Side-chain swaps in a minibinder against a Kouleothrix phosphatase family protein

The binder covered a surface of helices and loops on a histidine phosphatase family protein from Kouleothrix sp., where an arginine-rich patch lies alongside aromatic and polar side chains. No binder was made or assayed, and all structures and binding effects are predictions.

Target sequence, possibly a single domain: MTDRLILIRHSQSRPAPGLAPSHYPLTELGRRRCRALAARLAAYAPDLIVASDERKTRETAALTAAHMGLPHVVAPDLHEHRREQVGWLAQEQFDASVQAGFAQPDARVFGEETFNQARDRFAGGVRAALAQHAGHRIAIVTHGTVLALFIAQHAGVAAMPFWHSLGMPAIVVVALPGYRLLEVVEQVRE

Starting binder, 66 residues: MKNYYDPEEMAEELVHQFFLSIVKEGKSLKELTQESLLEFVKSQGVELDEEMIKLLKEAFRMYFRN

Predicted starting complex, target first:
């Protein structure tokens, strides 16, 4: 039994035109930040780290867990808004697409799901992870868009401004049950 | 700025602060351009040598895709 859930936006990754987003690795800076992330997470005393099934989150979880001496696992449905088949958009077009997704969360603006579909999928993944690991204080390593959509659903914050405030990595702590927002660490640095 | 941050970390922070300045001031997202980023960085008193410009452009191109 636990009274809180810890949510983490992955550390800095390196997008590349030849890779789908789920295959982006961490940068060297992103890897170094996992030590600082572990130090900051100690205050919340998680006993298990759960990652979404993407390279950047698996790497963030593995490095952070190693620094903390904790186990880590991968769980389904915790991945980012699916934009695996979009290709490499020009910067301005990519930015406009994300903005339009937040503005029209029921529309298939870009990618392979709507923002509301991504939110509901992520919420289901969170519920499943909590059930699978009942009795543990889990820290979930996930992504900016789904995290912002999830928090906005349960807190009095607008999704896009919340998404804008998150750095890499970031920590968001919510109460259980009900996911009331307790704390945001917008950016963890060395 | 900070004594122990490497140039990559400084560039990422400057891009983040630029983005926040656009949002918090209610400016158009059309102002999210490399040119406006460099102007913002100059306004913060940061010298723009070739290495820093390269790092800022790289950080900017990656910012939303993460």
């Amino acid at each position: 039994m636990t009274d809180r859930l810890i949510l983490i936006r992955h550390s800095q990754s390196r997008p590349a035109p030849g890779l789908a987003p789920s295959h982006y690795p961490l940068t060297e800076l992103g890897r170094r930040r996992c030590r600082a992330l572990a130090a900051r997470l100690a205050a919340y005393a998680p006993d298990l780290i759960v990652a979404s099934d993407e390279r950047k989150t698996r790497e963030t979880a593995a490095l952070t867990a190693a620094h903390m001496g904790l186990p880590h696992v991968v769980a389904p449905d915790l991945h980012e808004h699916r934009r695996e088949q979009v290709g490499w958009l020009a910067q301005e077009q990519f930015d406009a697409s994300v903005q339009a997704g937040f503005a029209q969360p029921d529309a298939r603006v870009f990618g392979e799901e709507t923002f509301n579909q991504a939110r509901d999928r992520f919420a289901g993944g969170v519920r499943a992870a909590l059930a699978q690991h009942a009795g543990h204080r889990i820290a979930i390593v996930t992504h900016g868009t789904v995290l912002a959509l999830f928090i906005a659903q349960h807190a009095g914050v607008a999704a896009m401004p919340f998404w804008h405030s998150l750095g890499m990595p970031a920590i968001v702590v919510v109460a259980l049950p009900g996911y009331r927002l307790l704390e945001v660490v917008e950016q963890v640095r060395e | 700025m900070k004594n122990y941050y490497d140039p990559e970390e400084m560039a990422e922070e400057l891009v983040h602060q630029f983005f926040l300045s656009i949002v918090k001031e209610g400016k158009s997202l059309k102002e999210l351009t490399q040119e406006s980023l460099l102007e913002f960085v100059k306004s913060q008193g940061v010298e723009l040598d070739e290495e820093m410009i390269k790092l800022l452009k790289e950080a900017f191109r990656m910012y939303f895709r993460n």

Each candidate was built from and compared with the reference, the best design up to that point. Swaps were carried forward only when a candidate became the new reference.

L29F, in a binder loop, left predicted binding about the same. Leucine had touched the target's Gln99, and the larger phenylalanine also reached Met160 and His164. That added contact alone brought no evident benefit.

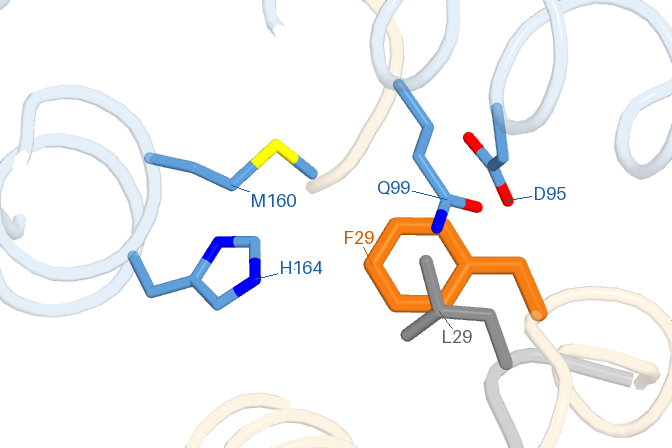
L29F near target Asp95, Gln99, Met160 and His164, with the old side chain gray, the new one orange and the target's residues blue. In every panel, a dashed line is a polar contact in that particular model; the discussion ignores those that don't recur across predictions.

N66L, at the binder's C-terminus, was disfavored by the calculation, which could not place the candidate reliably. Asparagine had hydrogen-bonded to target Ser13, including its backbone, and rested against Pro15 and Met168. Leucine is similar in size, but its side chain cannot form hydrogen bonds, which probably explains the loss.

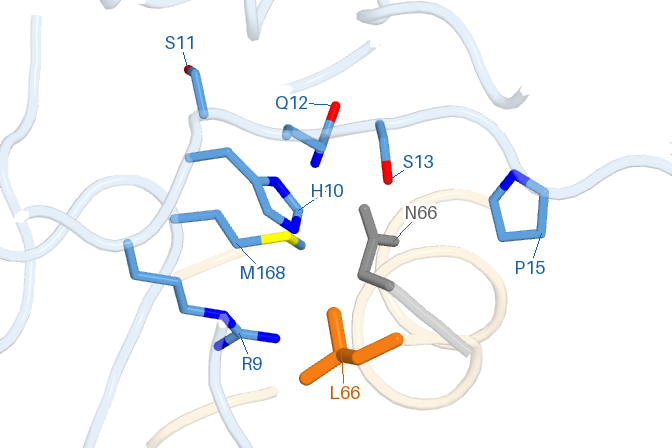
N66L beside target His10, Ser13, Pro15 and Met168.

With E8R, in the binder's first helix, computed binding went down and no dependable binding mode emerged. Glu8 had only grazed target Leu29, so lost contacts explain little. A positive charge may have been unwelcome near the target's Arg32 and Arg33.

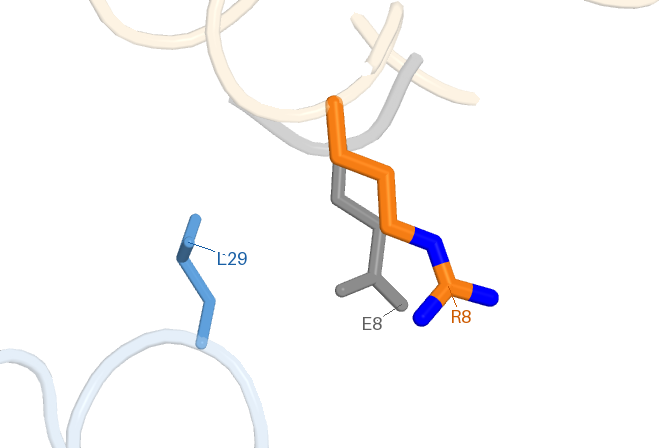
E8R next to target Leu29.

L29Y gave a large predicted gain and became the reference. Tyrosine kept the loop's contact with target Gln99, reached Met160 and hydrogen-bonded to His164. The binder's His16 and Leu20 also engaged His164. Since phenylalanine had made no difference, the hydroxyl was the likely source of the gain in this setting.

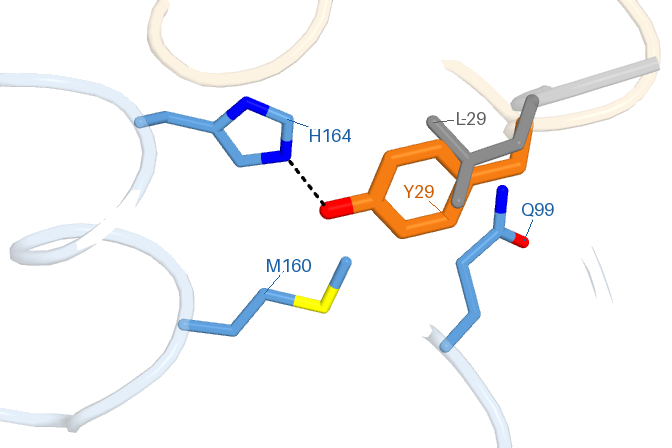
L29Y with target Gln99, Met160 and His164.

Predicted binding was weaker with R65Y, in the binder's third helix. Like arginine, tyrosine lay against target Pro15, Trp88 and Phe94 and bonded to the Leu89 backbone, and it added contact with Gln91. The local contacts did not explain the decline, although farther away the salt bridge from binder Glu9 to target Arg33 disappeared.

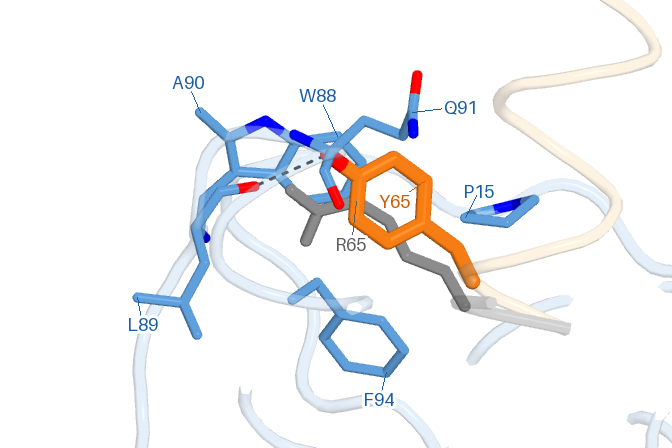
R65Y among target Pro15, Trp88, Leu89, Gln91 and Phe94.

F60L/Y63K, both in the third helix, produced a predicted loss. Leucine largely withdrew from target Gln91, which Phe60 had contacted through both packing and a backbone hydrogen bond. Lysine exchanged tyrosine's packing against Trp163 for hydrogen bonds to the backbone of Trp163, His164 and Leu166, but brought its charge near target Arg9. Either swap could have been responsible.

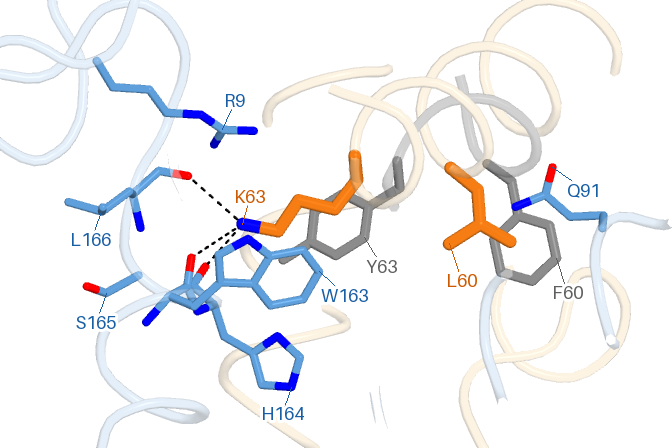
F60L/Y63K with target Arg9, Gln91, Trp163, His164 and Leu166.

E9D/Y29F, in the first helix and the loop after it, was strongly disfavored by the calculation. Aspartate kept glutamate's salt bridge to target Arg33 and added one to Arg189. Phenylalanine stayed against Gln99 and Met160 but could not hydrogen-bond to His164, and binder His16 lost its bond to that residue too. The missing hydroxyl was a plausible cause, though the swaps were not separated.

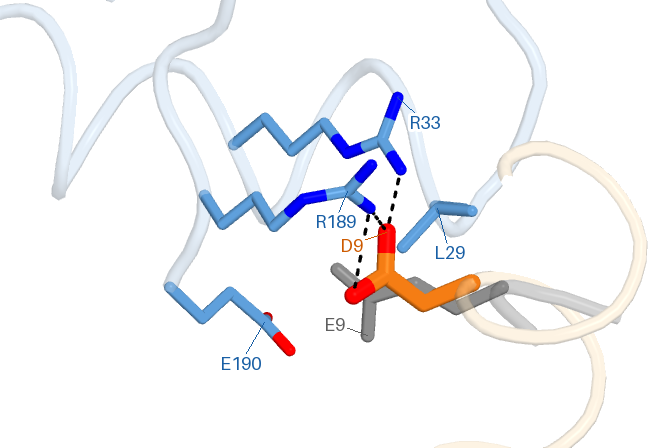
E9D with target Leu29, Arg33, Arg189 and Glu190.

Computed binding fell with R61S, in the third helix. Serine still touched target Gln91, as arginine had, so the site itself offered little explanation. Shortening the side chain may have let the binder shift, as its His16 and Phe19 both lost contacts with target His164.

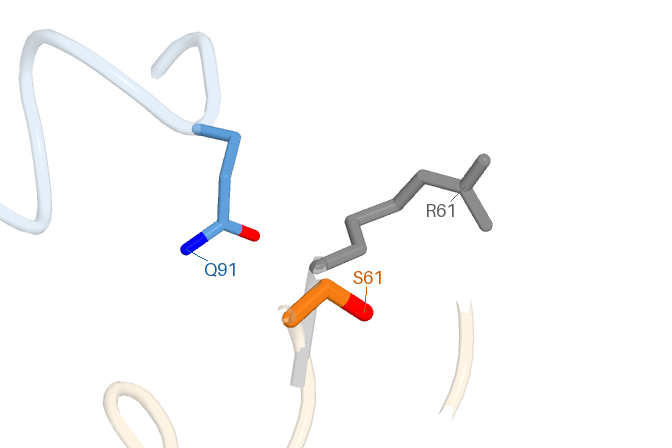
R61S beside target Gln91.

Y4M/F64Q, in the N-terminal loop and third helix, made predicted binding much weaker. Methionine gave up Tyr4's contact with target Arg189. Phe64 had nestled among Phe94, Asp95, Val98, Gln99, Met160, Trp163 and His164, whereas glutamine only hydrogen-bonded to Asp95. Removing a ring from this partly hydrophobic patch probably mattered more, but neither swap was examined alone.

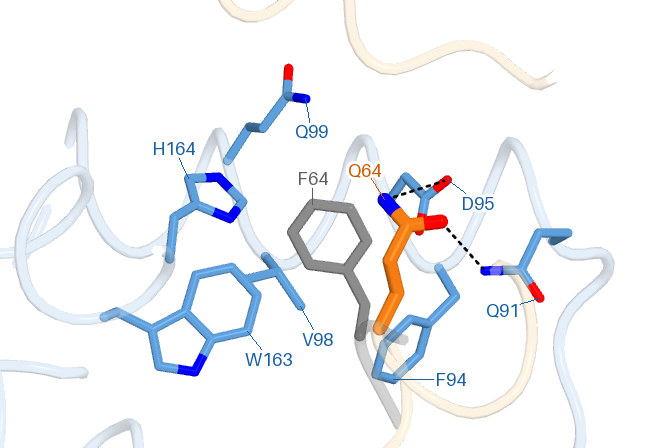
F64Q with target Phe94, Asp95, Val98, Gln99, Trp163 and His164.

E9R caused a large predicted loss, leaving the binder's position uncertain. Glu9, in the first helix, had touched target Leu29 and paired with Arg33. Reversing its charge presumably turned that attraction into repulsion.

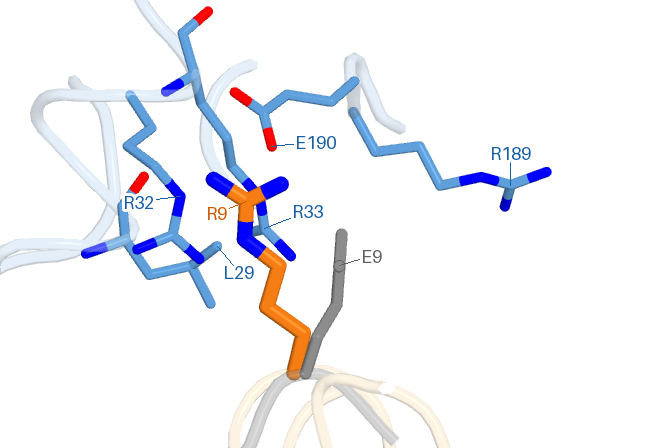
E9R laid onto the reference's pose, with target Leu29, Arg32, Arg33 and Arg189.

The calculation disfavored E12D/Y29I. In the first helix, aspartate preserved glutamate's bonds to target Gln12 and Arg33. In the loop, isoleucine retained contact with Gln99 and Met160 but lost tyrosine's hydrogen bond to His164, from which binder His16 and Leu20 also disengaged. This again suggested that contact with His164 mattered, without excluding a cost from the shorter acid.

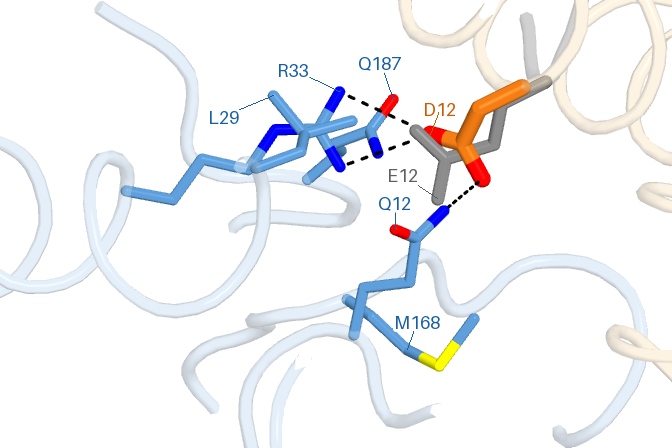
E12D with target Gln12, Leu29 and Arg33.

Y63R, in the third helix, was favored by the calculation and became the reference. Tyrosine had lain against target Trp163 and His164 and hydrogen-bonded to the latter. Arginine instead bonded to the backbone of His164 and Leu166, and its long, hydrogen-donating side chain probably suited the carbonyl oxygens there. The first helix also rearranged its contacts: Glu13 replaced Glu9 in pairing with target Arg33, and Glu12 switched from target Gln12 to Gln187.

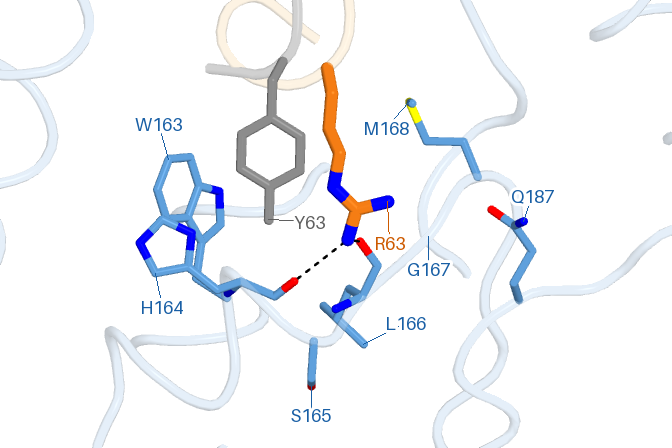
Y63R with target Trp163, His164 and Leu166.

E9D/Y29F, now alongside Arg63, made predicted binding stronger and became the reference. Glu9 had been sitting near the like charge of target Glu190, whereas aspartate formed salt bridges with Arg33 and Arg189. Tyr29 had already lost its hydrogen bond to His164, and phenylalanine made the same contacts with Met160, Pro161 and His164. The pair that was so costly earlier may thus have helped because the hydroxyl had become dispensable and the acid had pairings to regain. The individual contributions remained unresolved.

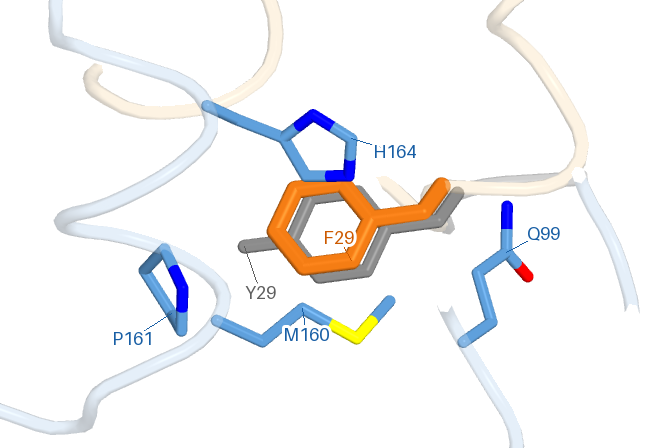
Y29F with target Met160, Pro161 and His164.

Computed binding dropped sharply with V23K, in the first helix. Valine had fitted against target Pro161 and His164. Lysine kept Pro161 but traded His164 for Ser165 and formed no salt bridge. A compact nonpolar group seemed better suited to these rings than a long, charged one.

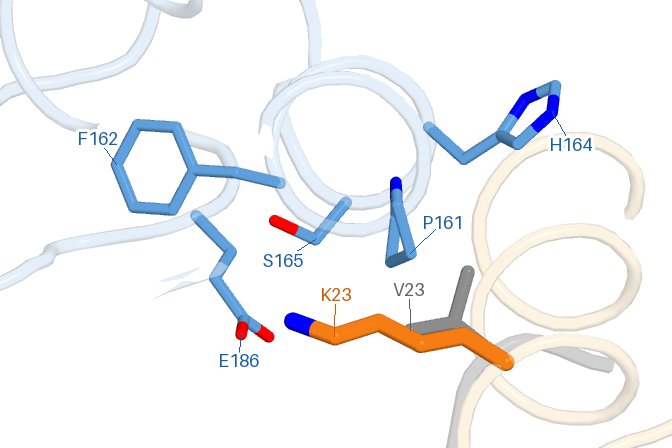
V23K near target Pro161, His164 and Ser165.

E12K, also in the first helix, was heavily disfavored, and the model found no convincing placement for it. Glutamate had touched target Leu29, paired with Arg33 and hydrogen-bonded to Gln187. As at binder position 9, a positive charge facing Arg33 was the likely problem.

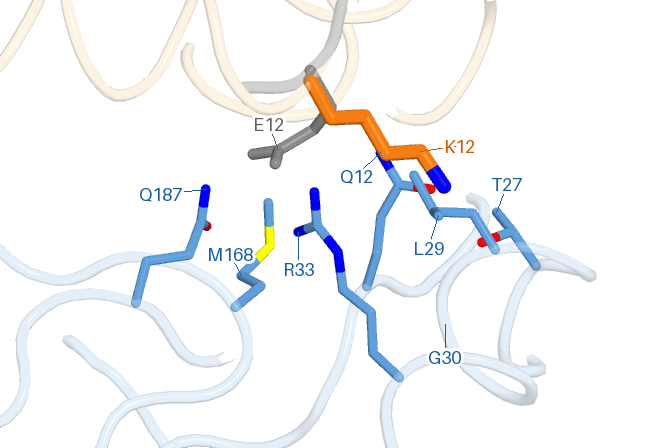
E12K laid onto the reference's pose, with target Leu29, Arg33 and Gln187.

E8Y made no appreciable difference to computed binding. Glutamate had only brushed target Leu29 and Arg32, while tyrosine lay against Leu29 and hydrogen-bonded to Gln12. This edge of the first helix apparently did not need an acid, even though arginine had been disfavored there.

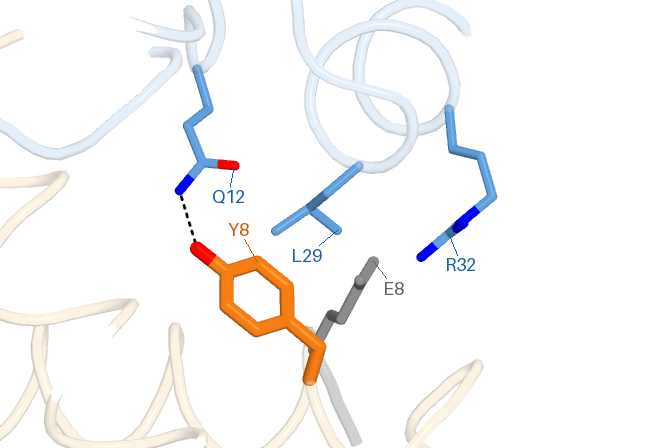
E8Y with target Gln12, Leu29 and Arg32.

Predicted binding was essentially unchanged by E13D/R63K. In the first helix, aspartate kept the hydrogen bond to target Gln187 but lost the salt bridge to Arg189. In the third, lysine bonded to the backbone of Leu166 but no longer to that of His164, and it approached target Arg9. New contacts from the binder's N-terminal loop to Arg189 and Arg32 may have compensated.

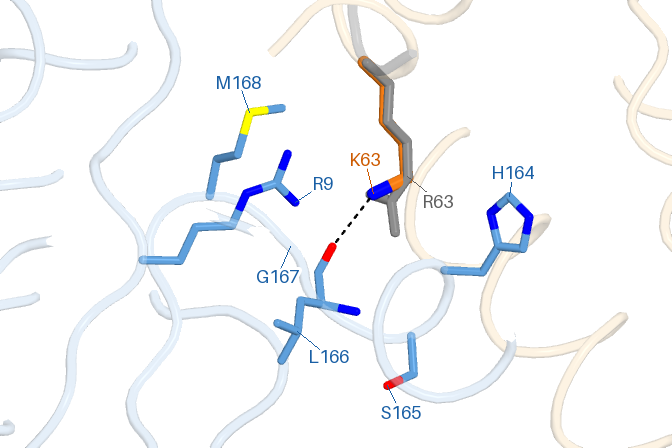
R63K with target Arg9, His164 and Leu166.

E13Q/F19D, both in the first helix, brought a large predicted loss. Glutamine replaced the salt bridge to target Arg189 with a hydrogen bond and let go of Gln187. Aspartate hardly reached His164, against which Phe19 had rested. The preceding candidate had lost the same salt bridge without net cost, which pointed tentatively to the missing ring, but the swaps were not isolated.

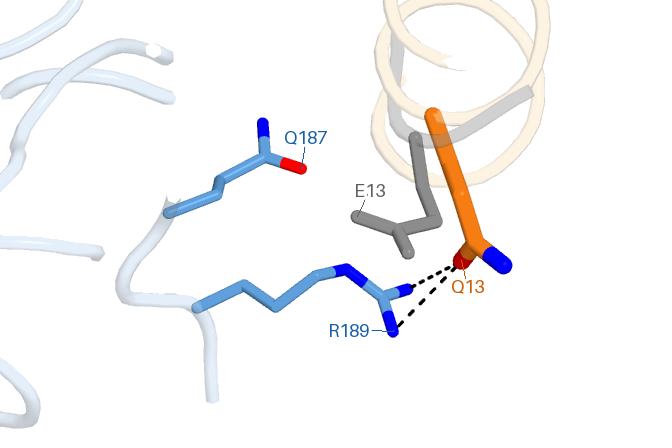
E13Q with target Gln187 and Arg189.

The best design carried E9D/L29F/Y63R. Its predicted binding was much stronger than that of the starting binder, and its interface was modelled with confidence.

Final binder: MKNYYDPEDMAEELVHQFFLSIVKEGKSFKELTQESLLEFVKSQGVELDEEMIKLLKEAFRMRFRN

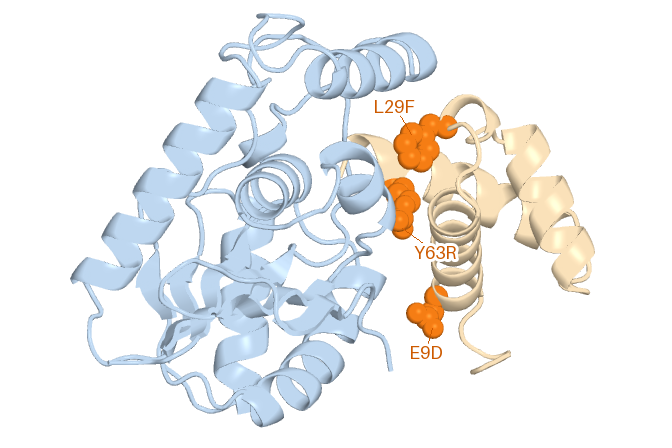
The final complex, with the target pale blue, the binder pale orange and the side chains that differ from the start as orange spheres.

Overall, the predictions favored acids on the first helix, with Asp9, Glu12 and Glu13 facing target Arg33 and Arg189. Around target Met160, Pro161 and His164 they favored nonpolar or aromatic side chains, supplied by binder Phe19, Val23 and Phe29. A tyrosine hydroxyl at position 29 appeared valuable only while it could bond to His164. Toward the C-terminus, the preferred residues were Arg63 for hydrogen bonds to the His164 and Leu166 backbone, Arg61 beside Gln91, Arg65 against Pro15, Trp88 and Phe94, and a polar Asn66 at Ser13. Evidence from paired swaps also supported keeping Phe64.

The calculations argued against positive charge at binder positions 8, 9, 12 and 23, against leucine at 66 and, less directly, against replacing the rings at 19 and 64 with polar groups. Additional contacts alone did not ensure a predicted gain, and the same swaps could be favored or disfavored depending on the rest of the binder.